# A helical minibinder for a Variovorax DUF721 protein

The starting design was a 90-residue helical minibinder that laid its second helix across a DUF721 domain-containing protein from Variovorax.

Target sequence: MSLHDAAAGAPTLGSLMARARDTAERLKAIEGLIPPAMRAAIQPGPAEGDVWCLLVKGSAAAAKLRQLSPMLVTRLKNRGWDVATIRIKVHTGR

Starting design: SEADRRLIEAIERAGREAVRRDDEEGFALLARVVANLMEDYGMPRVAREGFRRLARVIKALGASEKLEKILERLAEDEGLEDVLEEVRSE

Computed backbone of the complex, before any changes:
């Protein structure tokens, strides 16, 4: 099910901007826990319920992020987000 | 669709305001919206047209180097270099 379907209709710019702001803030909150060399390989993905997706270029970076995931979740919870799981999706890039 | 057109027009209006104010944060947020439309919402046609509108706004009004770089990075990340070149050659 796409985010479009989950939103129960066509998205508005306001809702899209609020979503983009929230996921950008999540990424900002955890950036300090991510090795500097990896940061350019990571994009914020969708948040559905208590699952937040990170899009990652390359399987090596994805493996490292999976190792960090419990720490990232703890940081997000401490900052007030309702996140139980970070799901890592390998993005083939552009 | 009518909702798609309204969204594209809203992106353009917000882009014009961000460029007028040289609002780096606001423009970056619009770039993220376009990327999300492409990647998360399965709306590549709306994303492409929204991008085209942002590129045209920058061309028409002129923008700081920082805003230009945001536009160029968005094109690279989402495979929209063809659209950017089309706008720049108008």
């Amino acid at each position: 099910m796409s985010l479009h379907d989950a939103a129960a209709g066509a998205p508005t710019l306001g809702s899209l901007m609020a979503r983009a702001r929230d996921t950008a803030e999540r990424l900002k909150a955890i950036e300090g826990l991510i090795p500097p060399a990896m940061r350019a390989a990571i994009q914020p993905g969708p948040a559905e319920g208590d699952v937040w997706c990170l899009l990652v270029k390359g399987s090596a970076a994805a493996a490292k992020l999976r190792q960090l995931s419990p720490m990232l979740v703890t940081r997000l919870k401490n900052r007030g987000w309702d996140v139980a799981t970070i799901r890592i999706k390998v993005h083939t890039g552009r | 669709s009518e909702a798609d057109r309204r969204l594209i027009e809203a992106i353009e209006r917000a882009g014009r305001e961000a460029v007028r104010r040289d609002d780096e944060e606001g423009f970056a947020l619009l770039a993220r919206v376009v990327a999300n439309l492409m990647e998360d919402y399965g709306m590549p046609r709306v994303a492409r047209e929204g991008f085209r509108r942002l590129a045209r706004v920058i061309k028409a009004l002129g923008a700081s180097e920082k805003l230009e770089k945001i536009l160029e990075r968005l094109a690279e990340d989402e495979g929209l270099e063809d659209v950017l070149e089309e706008v720049r050659s108008e």

The binder's Leu7, Ala10, Leu29, Leu30, Val33 and Leu37 covered a largely nonpolar helical face formed by target Leu13, Leu16, Met17 and Ala20. Binder Arg32, Glu39 and Asp40 reached the target's strands at Pro44, His91 and Pro46, respectively. All structures and binding effects described here were predicted by computer, not measured in a laboratory.

## Gln36

Glutamine in place of the binder's Asn36 was predicted to leave binding about the same. Asparagine had only grazed target Ala20, whereas glutamine hydrogen-bonded to the backbone of target Leu16 and Ala20. These bonds brought no evident benefit, and the mutation was dropped.

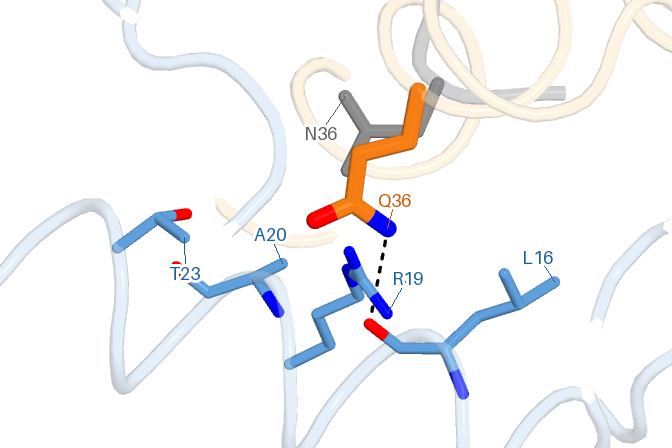
Glutamine (orange) in place of Asn36 (gray), with target Leu16, Arg19 and Ala20 (blue). Throughout, dashed lines are the polar contacts of just the one model drawn; the text goes by what most predictions agree on, which may be fewer bonds.

## Ile41

Isoleucine in place of Tyr41 also left the modelled interaction unchanged and was set aside. This loop position lost its packing against target Leu3, His4 and Pro11, suggesting that those contacts mattered little here.

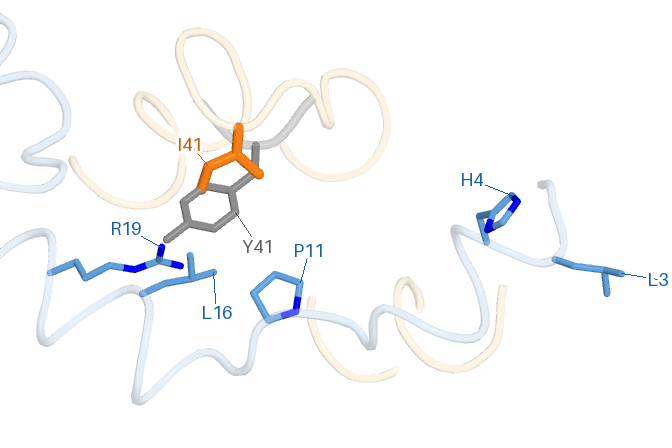
Isoleucine in place of Tyr41, with target His4, Pro11 and Leu16.

## Tyr40

Tyrosine in place of Asp40 was predicted to improve binding, giving a new best design so far. Aspartate had met only target Pro46; tyrosine added target Leu3, Gly45 and Cys53, plus a hydrogen bond to the Leu55 backbone. A ring probably suited this nonpolar patch better than a charge.

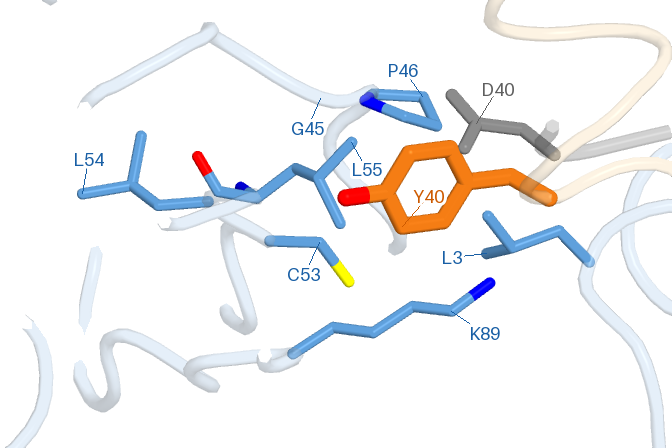
Tyrosine in place of Asp40, with target Pro46, Cys53 and Leu55.

## Phe36

With phenylalanine in place of Asn36, the modelled interaction got stronger, and the mutation was kept. Where asparagine had made only glancing contact, the ring lay against target Arg19, Ala20, Thr23, Gly45 and Pro46, plausibly filling space between helix and strand.

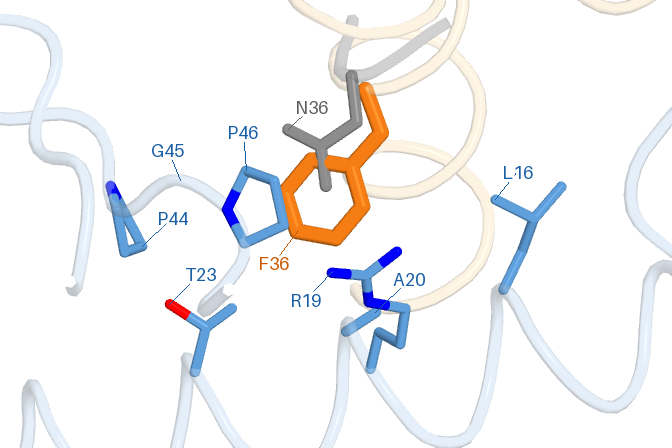
Phenylalanine in place of Asn36, with target Arg19, Thr23 and Pro46.

## Leu14, Phe37 and Thr77

Leucine in place of Ala14, phenylalanine in place of Leu37 and threonine in place of Asp77 were expected to hurt binding badly and were discarded. The binder shifted, with position 37 leaving target Leu16 for the patch around Ala20 and Pro46. Position 77 lost its salt bridge to target Lys57.

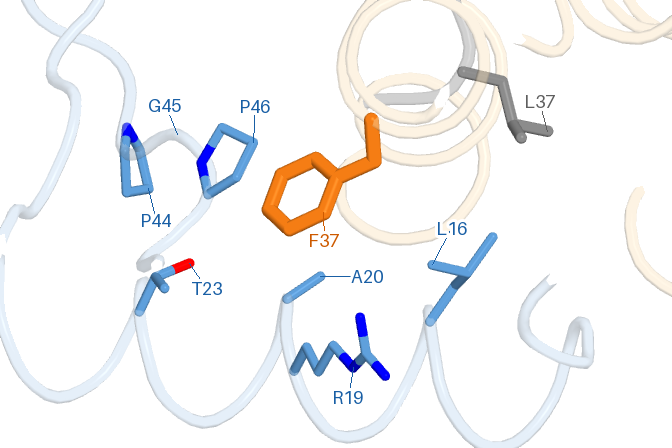
Phenylalanine in place of Leu37, with target Leu16, Ala20 and Pro46.

## Arg35

Arginine in place of Ala35 made no appreciable difference to predicted binding and was not retained. The longer side chain hydrogen-bonded to target Gln43, but binder Arg32, Tyr41 and Asp77 lost contacts, perhaps cancelling the gain.

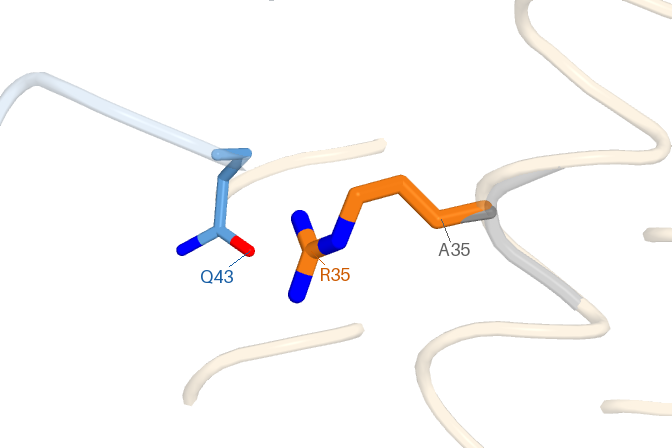
Arginine in place of Ala35, with target Gln43.

## Ile43

Isoleucine in place of Met43 was expected neither to help nor to hurt, so methionine stayed. The mutant gave up a loop contact with target Pro11 that was apparently dispensable.

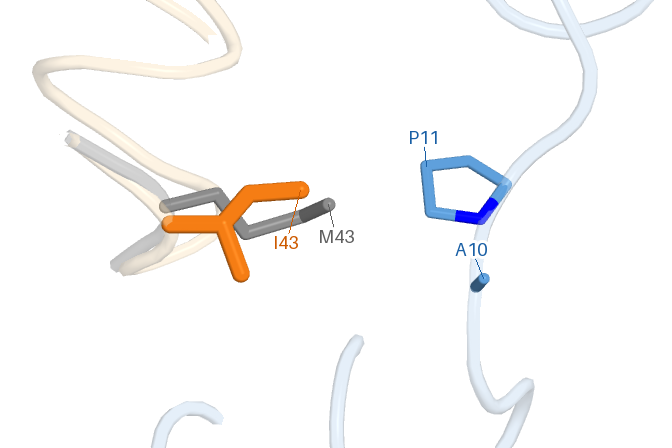
Isoleucine in place of Met43, with target Ala10 and Pro11.

## Tyr29, Arg40 and Ile41

The mutant with tyrosine in place of Leu29, arginine in place of Tyr40 and isoleucine in place of Tyr41 was expected to be a far weaker binder and was rejected. Position 29 kept its partners, but Arg40 lost target Gly45, and Ile41 lost a hydrogen bond to target Arg19. Since Ile41 had been tolerated earlier, charge at position 40 was a plausible, unproven cause.

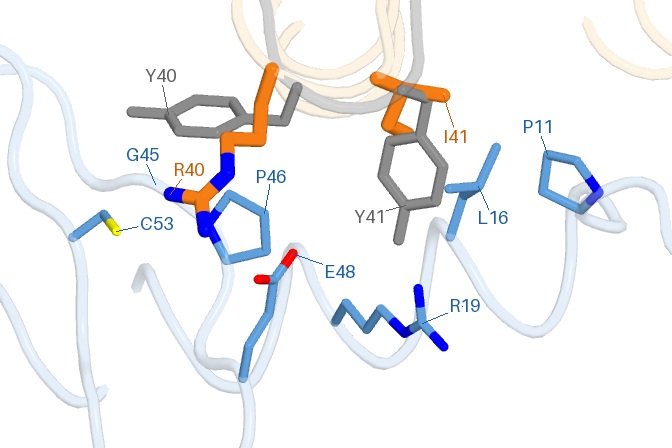
Arginine in place of Tyr40 and isoleucine in place of Tyr41, with target Arg19, Pro46 and Cys53.

## Lys10, Ser37 and His41

Lysine in place of Ala10, serine in place of Leu37 and histidine in place of Tyr41 were predicted to impair binding severely, and none was kept. Serine lost contact with target Leu16, histidine retained only that partner, and lysine set a charge beside target Leu13. Together they probably made this face too polar.

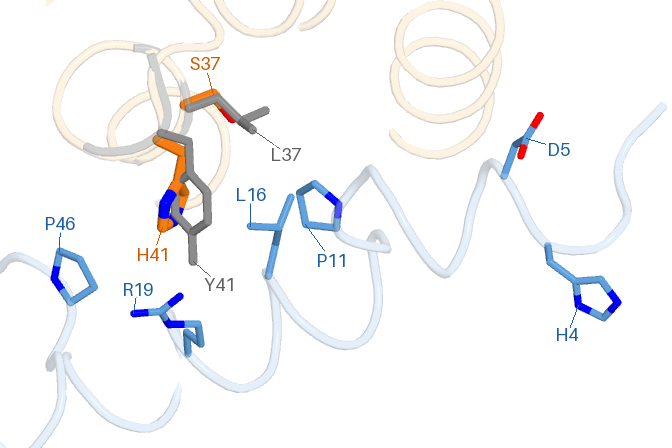
Histidine in place of Tyr41 and serine in place of Leu37, with target Pro11, Leu16 and Arg19.

## Trp41

Tryptophan in place of Tyr41 weakened the modelled interaction, so tyrosine remained. The larger ring left target His4 and Pro11 for Pro46 and a hydrogen bond to Glu48. Binder Val33, Phe36 and Leu37 each lost a contact with the target helix, suggesting that the bulk disturbed nearby packing.

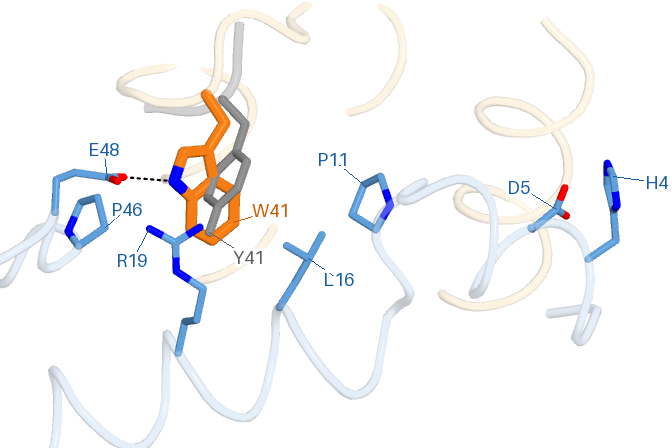
Tryptophan in place of Tyr41, with target Leu16, Pro46 and Glu48.

## Met36

Predicted binding held steady with methionine in place of Phe36, and the best design so far kept phenylalanine. Methionine still covered target Arg19, Ala20 and Pro46, so an aromatic ring seemed unnecessary.

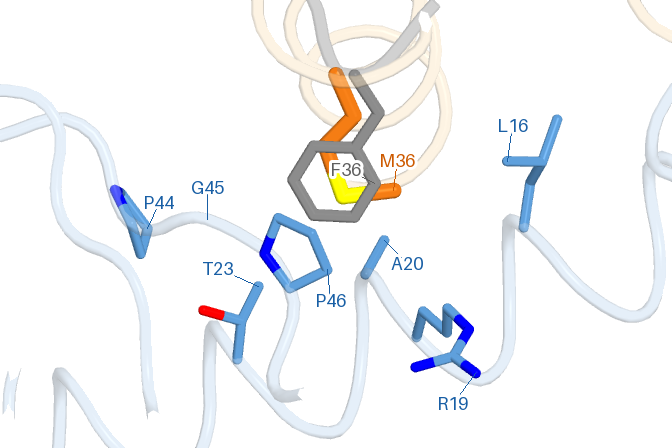
Methionine in place of Phe36, with target Arg19, Ala20 and Pro46.

## Phe40 and Glu77

Phenylalanine in place of Tyr40 and glutamate in place of Asp77 were together expected to help, and both were carried forward. Phenylalanine kept the ring's contacts and added target Leu55, while glutamate lost the salt bridge to target Lys57. Better nonpolar packing may explain the gain, though neither mutation was tried alone.

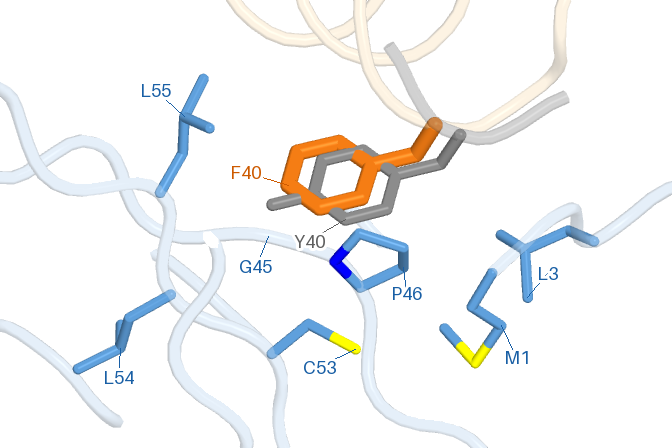
Phenylalanine in place of Tyr40, with target Pro46, Cys53 and Leu55.

## Arg7, Asp29 and Pro39

The modelled interaction became much weaker with arginine in place of Leu7, aspartate in place of Leu29 and proline in place of Glu39. Position 7 lost target Leu13 and Leu16, while proline, which tends to disrupt helices, lost hydrogen bonds to target Lys89 and His91. A salt bridge from Asp29 to target Arg21 did not compensate, and the mutant was dropped.

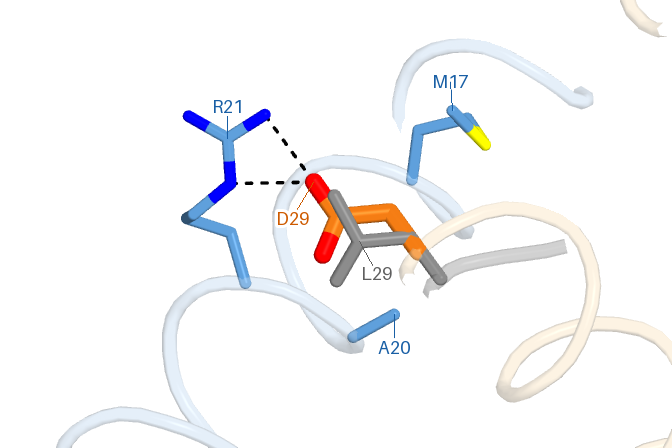
Aspartate in place of Leu29, with target Met17, Ala20 and Arg21.

## Leu32, Trp33 and Trp79

Leucine in place of Arg32, with tryptophan in place of both Val33 and Gly79, was predicted to impair binding greatly and went no further. Trp79 made broad new contacts around target Gln43 and Leu55, but the binder moved and its Leu7 and Ala10 left target Leu13. Either tryptophan might have forced the shift.

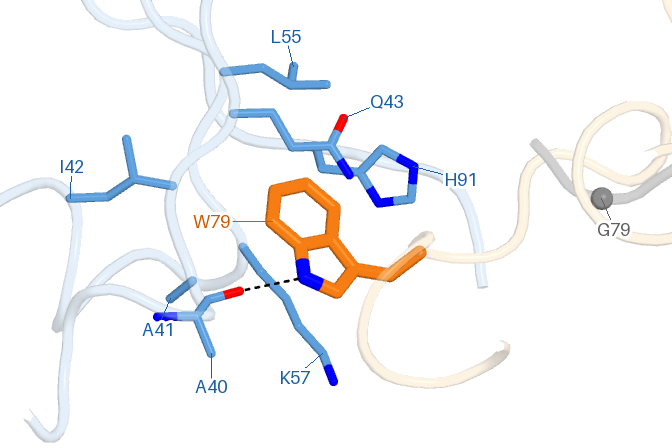
Tryptophan in place of Gly79, with the old binder overlaid on the new pose beside target Gln43, Leu55 and His91.

## Ile32, Arg35 and Gln36

With isoleucine in place of Arg32, arginine in place of Ala35 and glutamine in place of Phe36, the mutant was expected to be a stronger binder and became the best design so far. Ile32 kept contact with target Ala20 and Pro44, and Arg35 hydrogen-bonded to target Gln43. Gln36 traded some packing for hydrogen bonds to target Thr23 and the Pro44 backbone. Arg35 and Gln36 had each been neutral in earlier designs, so the gain may reflect Ile32 or the changed surroundings.

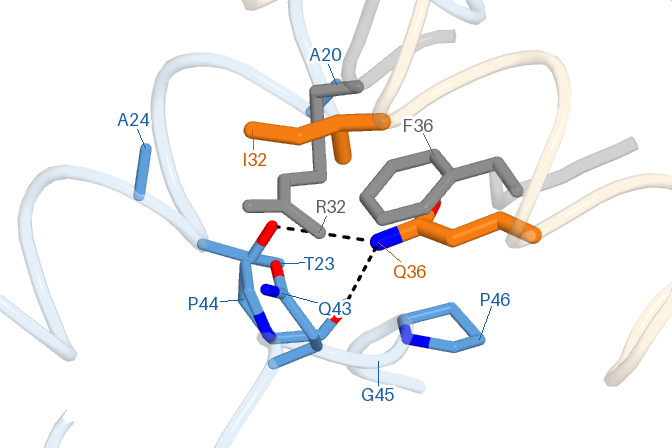
Glutamine in place of Phe36 and isoleucine in place of Arg32, with target Ala20, Thr23 and Pro44.

## Gly7 and Gly29

Glycine in place of both Leu7 and Leu29 was expected to hurt greatly, so the leucines stayed. Their packing against target Leu13, Leu16, Met17, Ala20 and Arg21 all but vanished, and glycine may also have loosened the binder's helices.

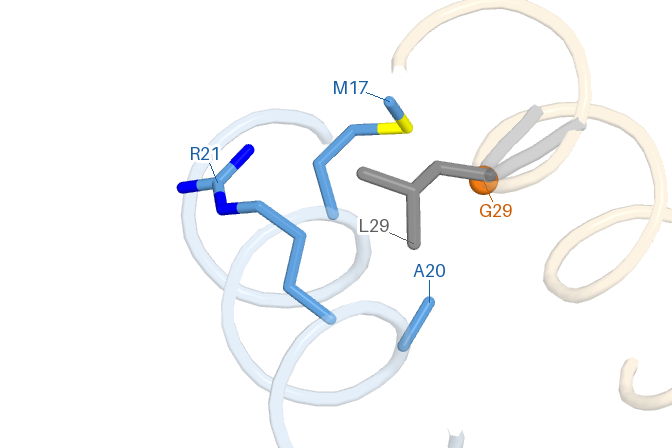
Glycine in place of Leu29, with target Met17, Ala20 and Arg21.

## Trp33 and Tyr39

Tryptophan in place of Val33 and tyrosine in place of Glu39 made the modelled interaction far weaker and were not adopted. Position 33 lost target Met17, position 39 lost its salt bridge to target Lys89, and binder Leu7, Ala10 and Ile11 came away from target Leu13. Tryptophan was probably too large, though it was never tried alone here.

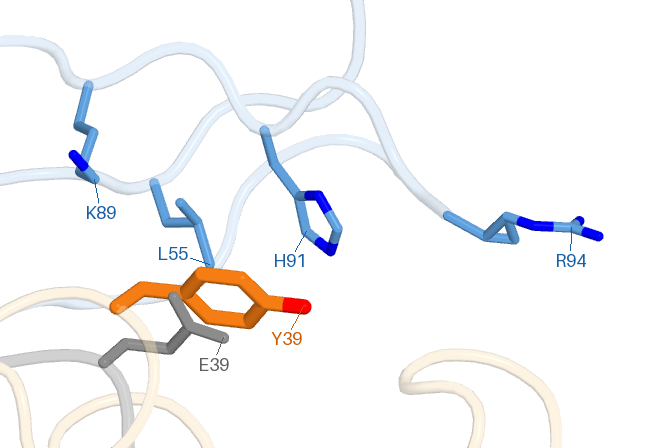
Tyrosine in place of Glu39, with target Leu55, Lys89 and His91.

## The final design

The best design overall carried Ile32, Arg35, Gln36, Phe40 and Glu77. It was predicted to bind far better than the start, with a confidently modelled interface.

Final sequence: SEADRRLIEAIERAGREAVRRDDEEGFALLAIVVRQLMEFYGMPRVAREGFRRLARVIKALGASEKLEKILERLAEEEGLEDVLEEVRSE

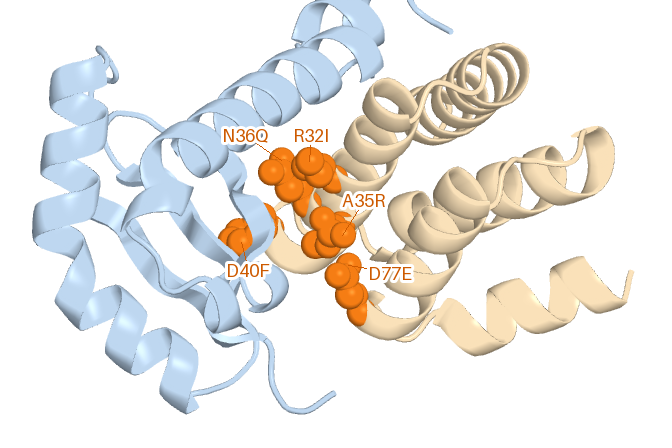
The final complex, with the target pale blue, the binder pale orange and the mutated side chains as orange spheres.

## What this target wants from a binder

The predictions favored moderately sized nonpolar side chains, notably binder Leu7, Leu29 and Val33, against target Leu13, Leu16 and Met17. They also favored an aromatic ring at binder position 40, over target Gly45, Pro46, Cys53 and Leu55. Between these patches, position 36 accepted phenylalanine or methionine, or glutamine alongside Ile32 and Arg35. Binder Glu39 supplied polar contacts to target Lys89 and His91, while loop positions 41 and 43 tolerated isoleucine.

The predictions argued against tryptophan at binder position 41. On the less certain evidence of combined mutations, they also disfavored charge or glycine facing the nonpolar patches, replacing Glu39, and large rings at positions 33 and 37.